The target is a bacterial GGDEF domain-containing protein: MNEKKSSEDKSNVVVKLNEQIKELTKMLEERERQLSEALKTIKKIINTDPLTGIYNRKAFEKLLKKEISFAKRHNLPLSAAMIDIDHFKNINKKYGHEEGDKILKNFAKTLLKSIRQEDILARYTGDQFALIYPNTQVEFALLACDRIRQKIEKKKFRNVNLKITASFGITQLLNEDDSKTIIKRASEALYTAKRKGGNLCKIK

The starting binder is a nanobody, numbered sequentially along its chain: QVQLVESGGGLVQPGRSLRLSCAASGYSVRFYTMAWYRQAPGKQRELVASIRADGSTNYADSVKGRFTISRDNGKNTVYLQMNSLKPEDTAVYYCNVEAYDYWGQGTQVTVSS

Predicted starting complex, target first:
Amino acid sequence: MNEKKSSEDKSNVVVKLNEQIKELTKMLEERERQLSEALKTIKKIINTDPLTGIYNRKAFEKLLKKEISFAKRHNLPLSAAMIDIDHFKNINKKYGHEEGDKILKNFAKTLLKSIRQEDILARYTGDQFALIYPNTQVEFALLACDRIRQKIEKKKFRNVNLKITASFGITQLLNEDDSKTIIKRASEALYTAKRKGGNLCKIK
Amino acid sequence: QVQLVESGGGLVQPGRSLRLSCAASGYSVRFYTMAWYRQAPGKQRELVASIRADGSTNYADSVKGRFTISRDNGKNTVYLQMNSLKPEDTAVYYCNVEAYDYWGQGTQVTVSS
């Protein structure tokens, strides 16, 4: 009599425990989904430029270090470009900062549509952008950048028929480079392009 | 070691033609915008013509219809065909690689009676 009731009591406890396990499992899965969504949002905030939705400078610098290490380890070429919108301060003066922000968004979209999946695009500062071309020699990076430059030159920004040009400073990874030196050399080439009148691609 | 060597200059009478050549070594001209500039005595160097990697060309207004830029990728050479030469075309003509800011030594063109 006591063994029969004890066996039924164990069976009822097991049924309740299984129901509790099911409920806790469902709650855990829901919390895991919420945590995963929150982590994706945090990573987006940390790694992207809020205006343009492309990588920010901090994320770019991290990715560049990784790409340099990979290229050196495998003896692969790597090219980088620094990009500036010509006369962007004049655009802000003439049309205001709100219009300048819309131009930056459209400019970033044009760049993003013009690169491969493995290429890395970031907003580096205000009107400056940066590109990494993995496994790419400087001559082919130049062709890619010049196609983008021509596309920008021909593009009508906004409904006011606004014409914009951009300048590009391009370089290839050297054995002695780190992330700072390759960006500095690309920036020097960009400076040369701007000094020579803009709407140019220069290599250094 | 990038080198640009201009040739084909000389003394010619007005209305005549010259063809300038720019032989490149150390890189392939097919990837680059190549240009001809000229500099008359006491004047700044000015763009005459350019040819992009895709073959599209650009000309200064003063030479349109008279000058033609071309490129032979097999010979790694850029040409400037100069027709209907005028005294004001007298200058040293320089070949240039736009992306690298490389210049040749120049070739003299003199248009005079």

The site spans helical target residues, including E139, F140, L142, L143, D146, R147, Q150 and K196, and a strand running from L200 to I203. Structures and binding outcomes here are all computed, with nothing measured at the bench.

In the starting binder's CDR1 loop, F31 rests against target E139, F140 and L143, and Y32 against L142. In CDR2, R52 lies near target R149. In CDR3, E98 contacts target L200 and makes a backbone hydrogen bond to K202, while A99 contacts L142 and pairs backbones with I203. Binder Y100 also touches I203, and D101 forms a salt bridge with K196. Each mutant carries replacements in the binder and is compared with the parent, the best design so far.

Do S to R at position 28 and Y to L at position 100 make the association less stable? No, it is predicted to become more stable. S28 has no lasting contact, whereas the long, positive R28 forms a salt bridge with target E139. L100 keeps the tyrosine's contact with target I203 using a smaller, nonpolar side chain. Either replacement could be responsible, and both pass into the new parent.

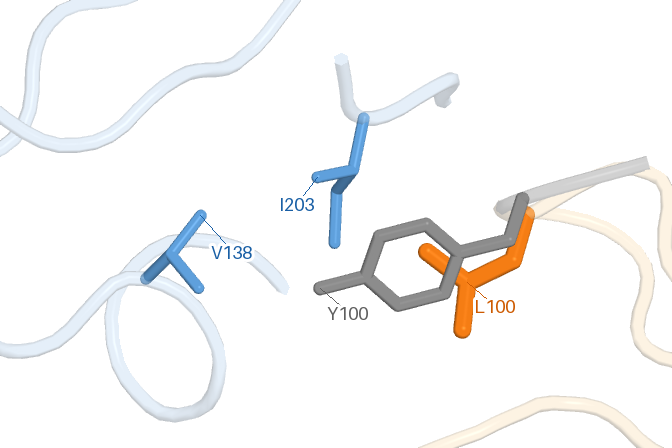
Y to L at position 100 beside target V138 and I203, with the old side chain gray, the new one orange and target residues blue. In every panel, a dashed line is a polar contact in that particular model; the text follows the consensus of the predictions, so the two can differ.

How do R to W at position 30, A to Y at position 53 and A to M at position 99 rate? Very harmful, most likely: predicted binding falls sharply, and no reliable pose emerges. In the parent, R30 only grazes target F140 and A53 grazes L143, while A99 sits against L142 and I203. Methionine may crowd that spot, but either new aromatic ring could also interfere.

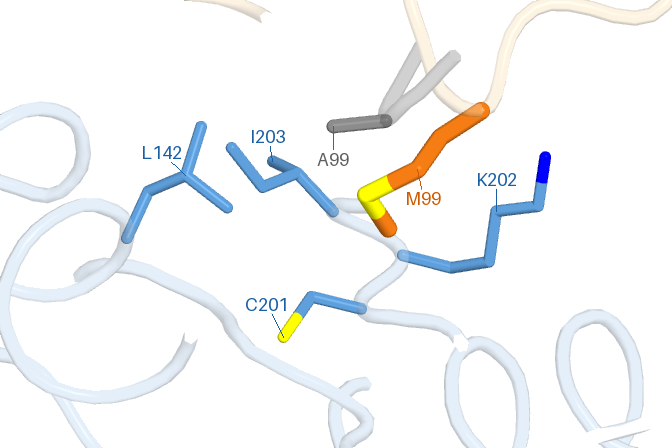
A to M at position 99, overlaid on the parent's pose near target L142 and C201 to I203.

Do T to Y at position 33, E to F at position 98 and D to E at position 101 make the binder stick better? No, predicted binding is far worse, with no dependable placement. T33 has no steady contact in the parent, but E98 and D101 both engage target K202, the latter through a salt bridge. Removing one negative charge and lengthening the other side chain may unsettle this lysine-bearing patch, though the three effects cannot be separated.

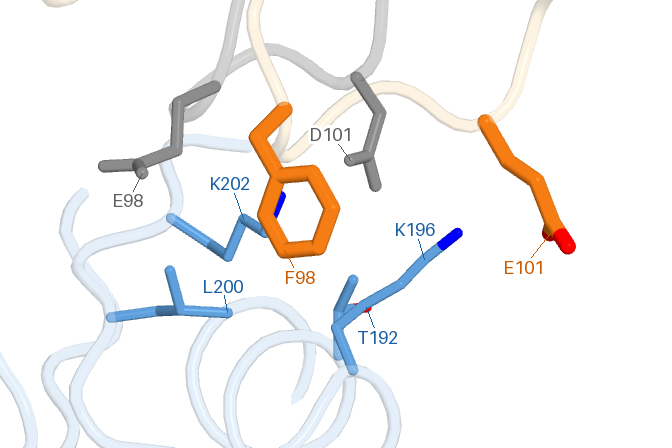
E to F at position 98 and D to E at position 101, overlaid on the parent's pose near target K196, L200 and K202.

How do A to P at position 53 and D to G at position 54 affect the favourability of binding? It is predicted to drop steeply. P53 presses on target L143, which alanine only brushes, while G54 loses the aspartate's faint contact with Q150. The whole binder also shifts. A rigid proline beside a flexible glycine may reshape CDR2, so a closer local contact need not mean a better interface.

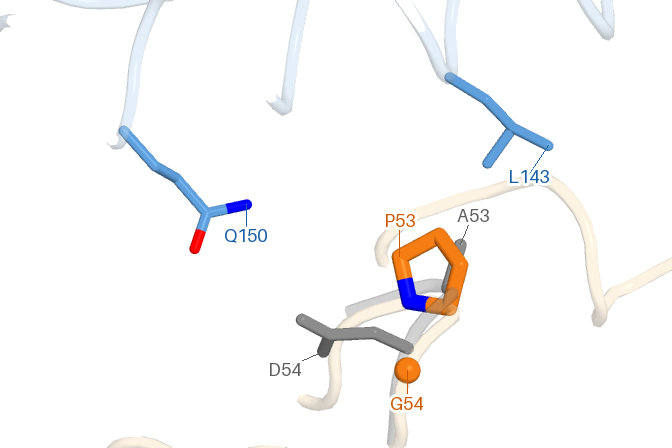
A to P at position 53 and D to G at position 54, with target L143 and Q150.

If only improvements are worth making, does S to N at position 56 qualify? It does not; predicted binding is about flat. Serine makes no lasting contact, and the longer asparagine just reaches target Q150, apparently too lightly to matter. The parent stays.

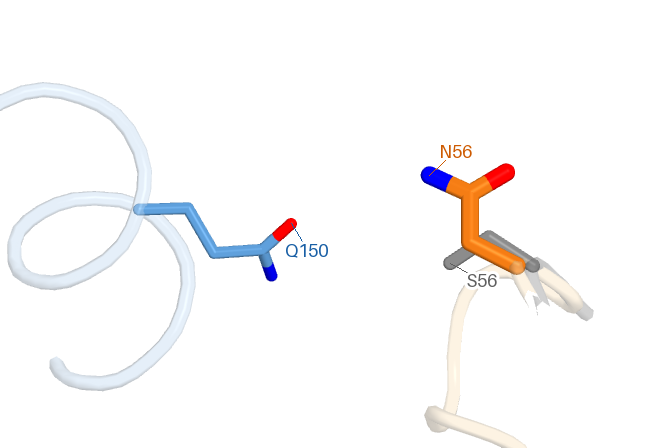
S to N at position 56, with target Q150.

Suppose R to K at position 30, R to T at position 52 and S to N at position 56 are combined: is the binder poorer? No, it is predicted to be better. R52 hydrogen-bonds to target Q150 but holds a positive charge near R149. Neutral T52 gives up both features while still touching Q150. N56 now hydrogen-bonds to Q150, and the unchanged binder D54 gains a salt bridge with target R147. K30 loses a marginal contact with F140.

Since N56 alone changes little, the gain appears to need at least one of the other replacements. Relief of charge repulsion is a plausible explanation. All three are carried forward.

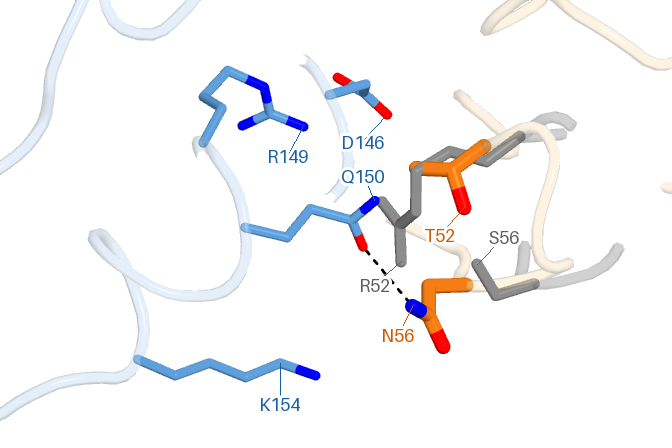
R to T at position 52 and S to N at position 56, with target D146, R149, Q150 and K154.

Does Y to V at position 27 destabilise the association? No, the computed association is more stable. Neither side chain touches the target consistently, so the contacts do not explain the gain, although an effect on the shape of CDR1 is conceivable. V27 joins the parent.

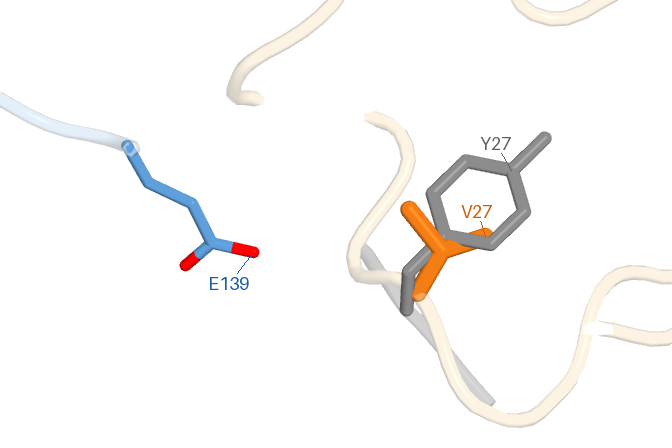
Y to V at position 27, with target E139.

How should R to P at position 28 and F to Q at position 31 be rated? Strongly harmful, the prediction suggests, and the binder's placement becomes uncertain. Proline cannot make the salt bridge from R28 to target E139. Polar glutamine lacks the broad ring that F31 lays against E139, F140 and L143. Either loss could account for the result.

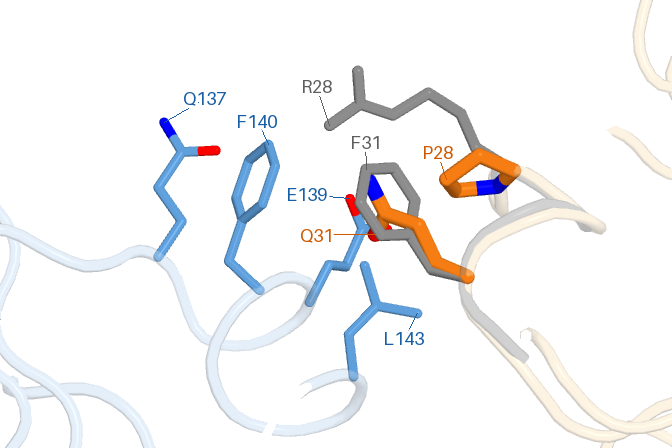
R to P at position 28 and F to Q at position 31, overlaid on the parent's pose near target E139, F140 and L143.

Would F to Q at position 31, T to Q at position 52 and L to A at position 100 improve the binder's grip? No, modelled binding is much worse and has no settled pose. The mutant removes the ring facing target F140 and L143 and shortens the side chain touching I203, probably sacrificing hydrophobic contact in both places. It also lengthens T52, which in this parent only skims target D146 and Q150.

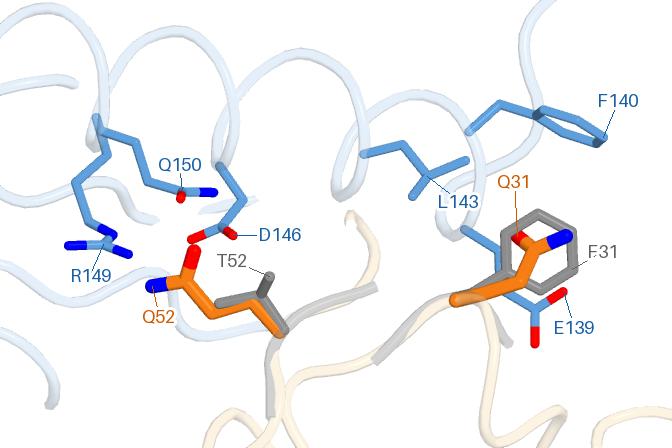
F to Q at position 31 and T to Q at position 52, overlaid on the parent's pose near target F140, L143, D146 and Q150.

What happens to the favourability of binding with R to W at position 28, A to F at position 99 and D to W at position 101? It goes far down in the prediction, with no trustworthy pose. In this parent, R28 pairs with target E139, and D101 with both K196 and K202. Uncharged tryptophans cannot make those salt bridges, and phenylalanine may be too bulky where A99 meets the target strand.

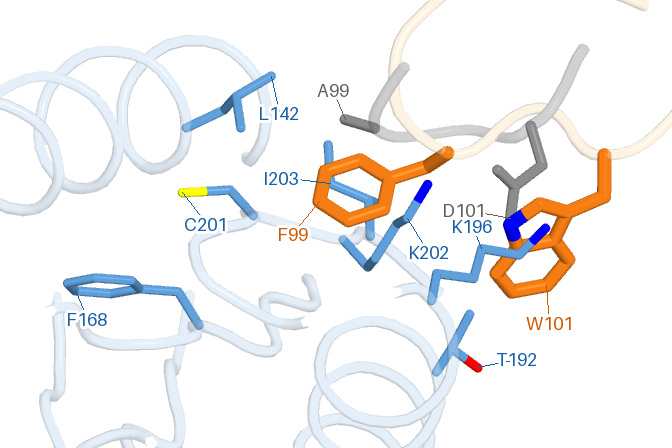
A to F at position 99 and D to W at position 101, overlaid on the parent's pose near target L142, K196, K202 and I203.

With a budget only for better binders, is the mutant with Y to P at position 32, T to S at position 33 and L to K at position 100 worth making? It is not; expected binding plunges and the pose is unresolved. The parent's Y32 hydrogen-bonds to target E139 and lies against E139 and L142, roles that proline is ill equipped to fill. Lysine would bring a charge toward nonpolar target I203. T33 has only a glancing contact with D146, though its share of the loss is unknown.

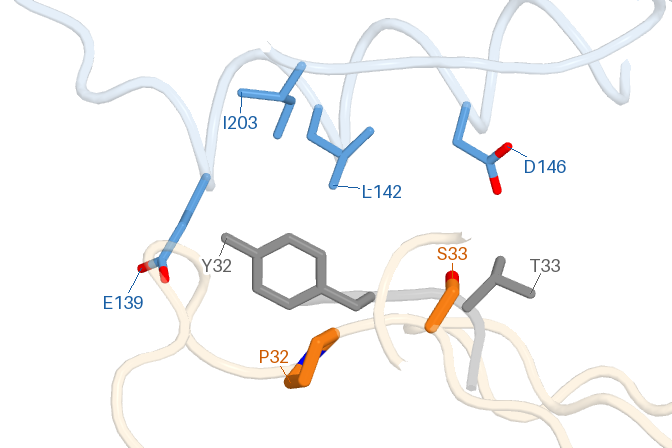
Y to P at position 32 and T to S at position 33, overlaid on the parent's pose near target E139, L142 and D146.

Suppose the binder carries Y to R at position 32 and A to G at position 99: does it bind more poorly? Yes, far more poorly by prediction, with no convincing pose. Arginine could in principle pair with target E139, but it lacks the tyrosine ring that covers L142. Glycine removes the methyl group from A99, another partner of L142, and may loosen the backbone that pairs with I203.

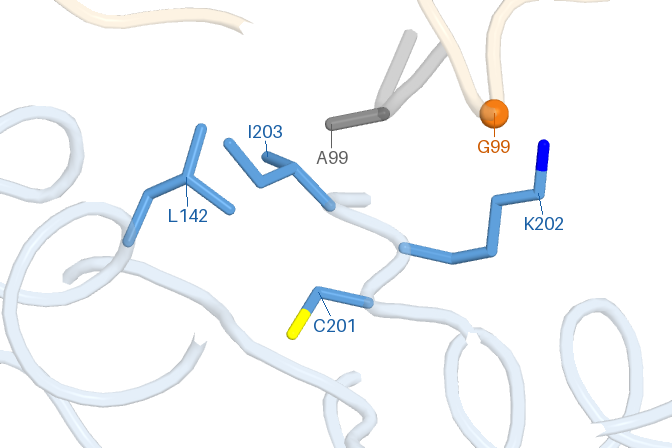
A to G at position 99, overlaid on the parent's pose near target L142 and C201 to I203.

Is the association less stable with F to T at position 31, D to E at position 54 and A to P at position 99? Yes, it is predicted to be much less stable, and no clear pose is found. Proline has no backbone NH to donate, which could break the pairing of A99 with target I203. Threonine offers target F140 and L143 less surface than F31 does. Glutamate keeps the charge that D54 presents to target R147 but changes its reach.

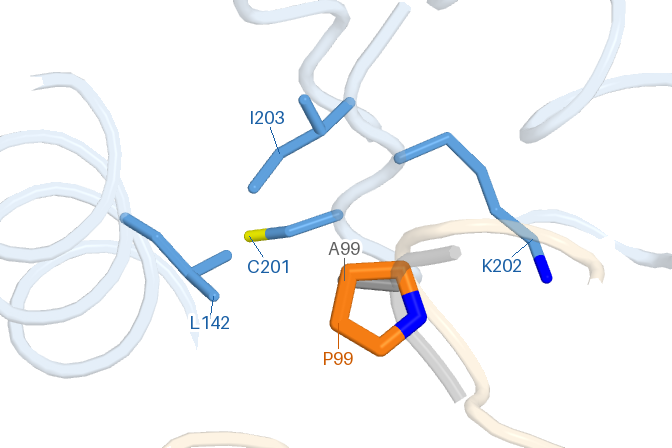
A to P at position 99, with target L142 and C201 to I203.

What is the verdict on T to Q at position 52, E to Y at position 98 and A to I at position 99? Probably very harmful: computed binding collapses, along with confidence in the pose. E98 and A99 hydrogen-bond to target K202 and I203 through backbone contacts, which need close approach. A ring and a branched side chain may prevent that, while Q52 could separately disturb the region near target Q150.

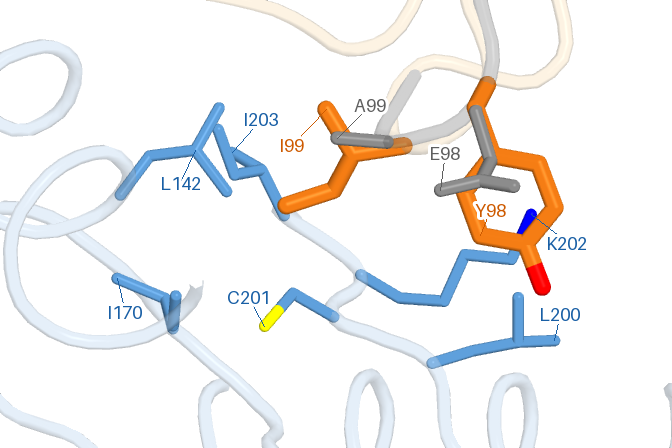
E to Y at position 98 and A to I at position 99, overlaid on the parent's pose near target L142 and L200 to I203.

Does the binder hold on better with F to I at position 31, T to P at position 52 and L to P at position 100? No, binding is predicted to be far weaker, without a credible pose. Isoleucine stays hydrophobic but may not reproduce the flat contact of F31 with target F140 and L143. The prolines could also distort CDR2 near target Q150 and CDR3 near I203, so this does not prove that a ring is essential.

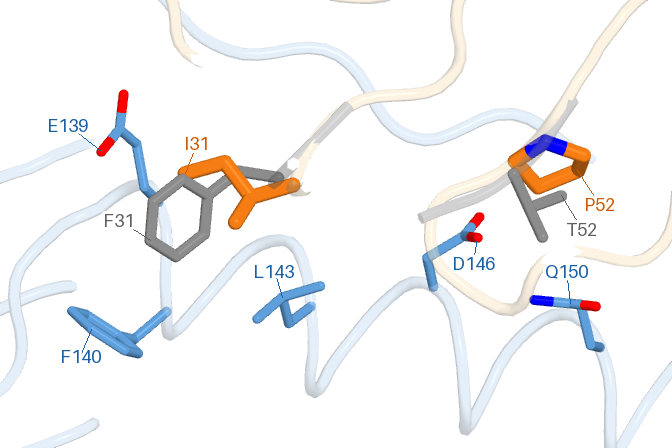
F to I at position 31 and T to P at position 52, overlaid on the parent's pose near target F140, L143, D146 and Q150.

How does L to M at position 100 affect the favourability of binding? It is predicted to go down. Both side chains touch target I203, so no lost contact explains the decline. Branched leucine may fit more snugly than flexible methionine, and it stays in the parent.

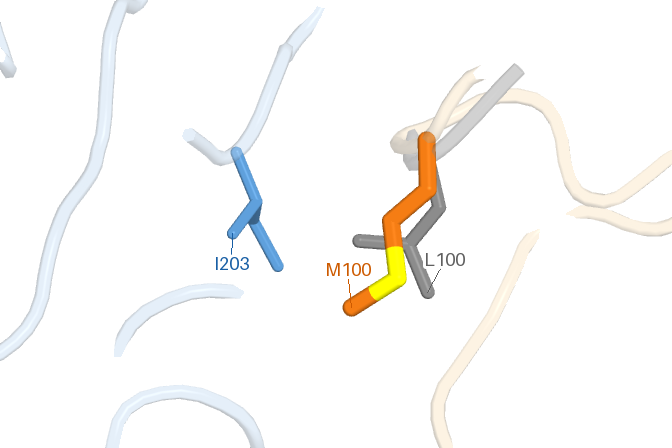
L to M at position 100, with target I203.

If a mutant must improve binding to earn a place, does F to Q at position 31 with T to Q at position 52 qualify? It does not; predicted binding falls a long way and the pose is undefined. Binder L100 is intact here, so these two replacements suffice without the alanine that accompanied them earlier. Losing the ring against target F140 and L143 seems the likelier cause, since T52 only brushes D146 and Q150, but neither is tested alone.

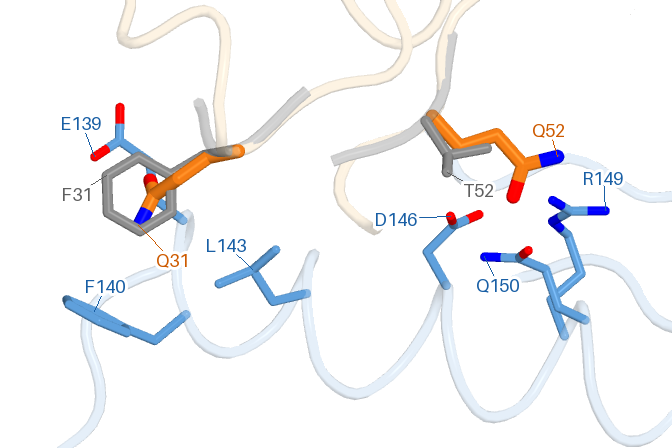
F to Q at position 31 and T to Q at position 52, overlaid on the parent's pose near target E139, F140, L143 and Q150.

Suppose A to V at position 99 and L to Y at position 100 are present: is this a poorer binder? Yes, a much poorer one in the model, with no reliable placement. Tyrosine at 100 contacts target I203 in the starting design, so suspicion falls mainly on valine. Even its modest extra bulk may be too much against target L142 and I203.

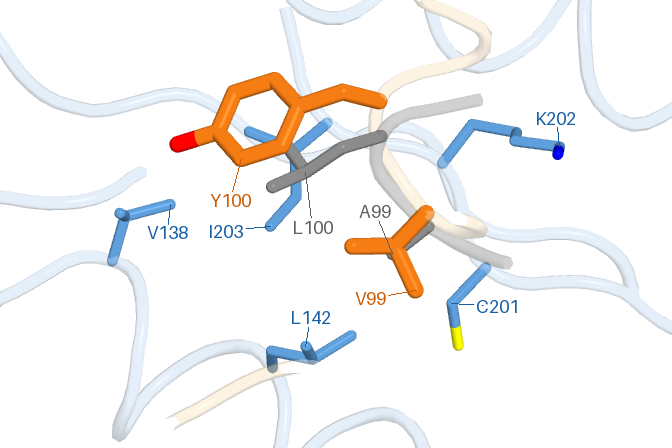
A to V at position 99 and L to Y at position 100, with target V138, L142 and C201 to I203.

The best design overall carries V27, R28, K30, T52, N56 and L100, and is predicted to bind far better than the start, with a confidently modelled interface: QVQLVESGGGLVQPGRSLRLSCAASGVRVKFYTMAWYRQAPGKQRELVASITADGNTNYADSVKGRFTISRDNGKNTVYLQMNSLKPEDTAVYYCNVEALDYWGQGTQVTVSS

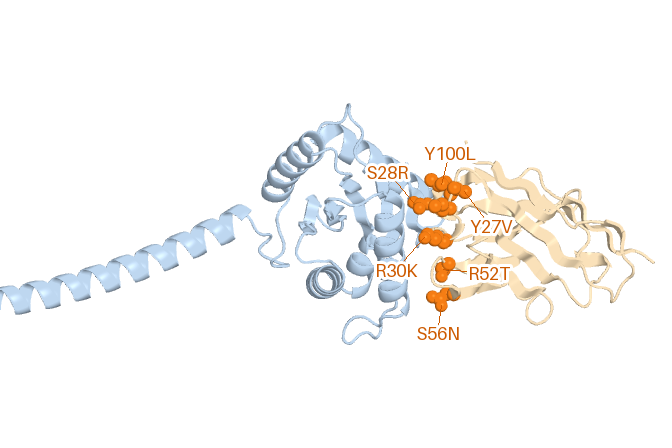
The whole final complex, with the target pale blue, the binder pale orange and side chains that differ from the start as orange spheres.

For this target, the predictions favor a hydrophobic core of binder F31 against target F140 and L143, Y32 against L142 and E139, and A99 and L100 against I203. Alanine appears to suit position 99 by supplying a small nonpolar contact while letting the backbones pair, and leucine is preferred to methionine at 100. Around this core they favor complementary polar groups: binder R28 for target E139, D54 for R147, N56 for Q150, and D101 for K196 and K202, with E98 retained along the strand. Small, neutral T52 and noncontacting V27 complete the preferred design.

The predictions argue against a positive charge at binder position 52, prolines in the contacting loops, removal of the rings at 31 and 32, and anything but alanine at 99. These cautions come from combined replacements, so they are less certain than the single comparisons at positions 27 and 100.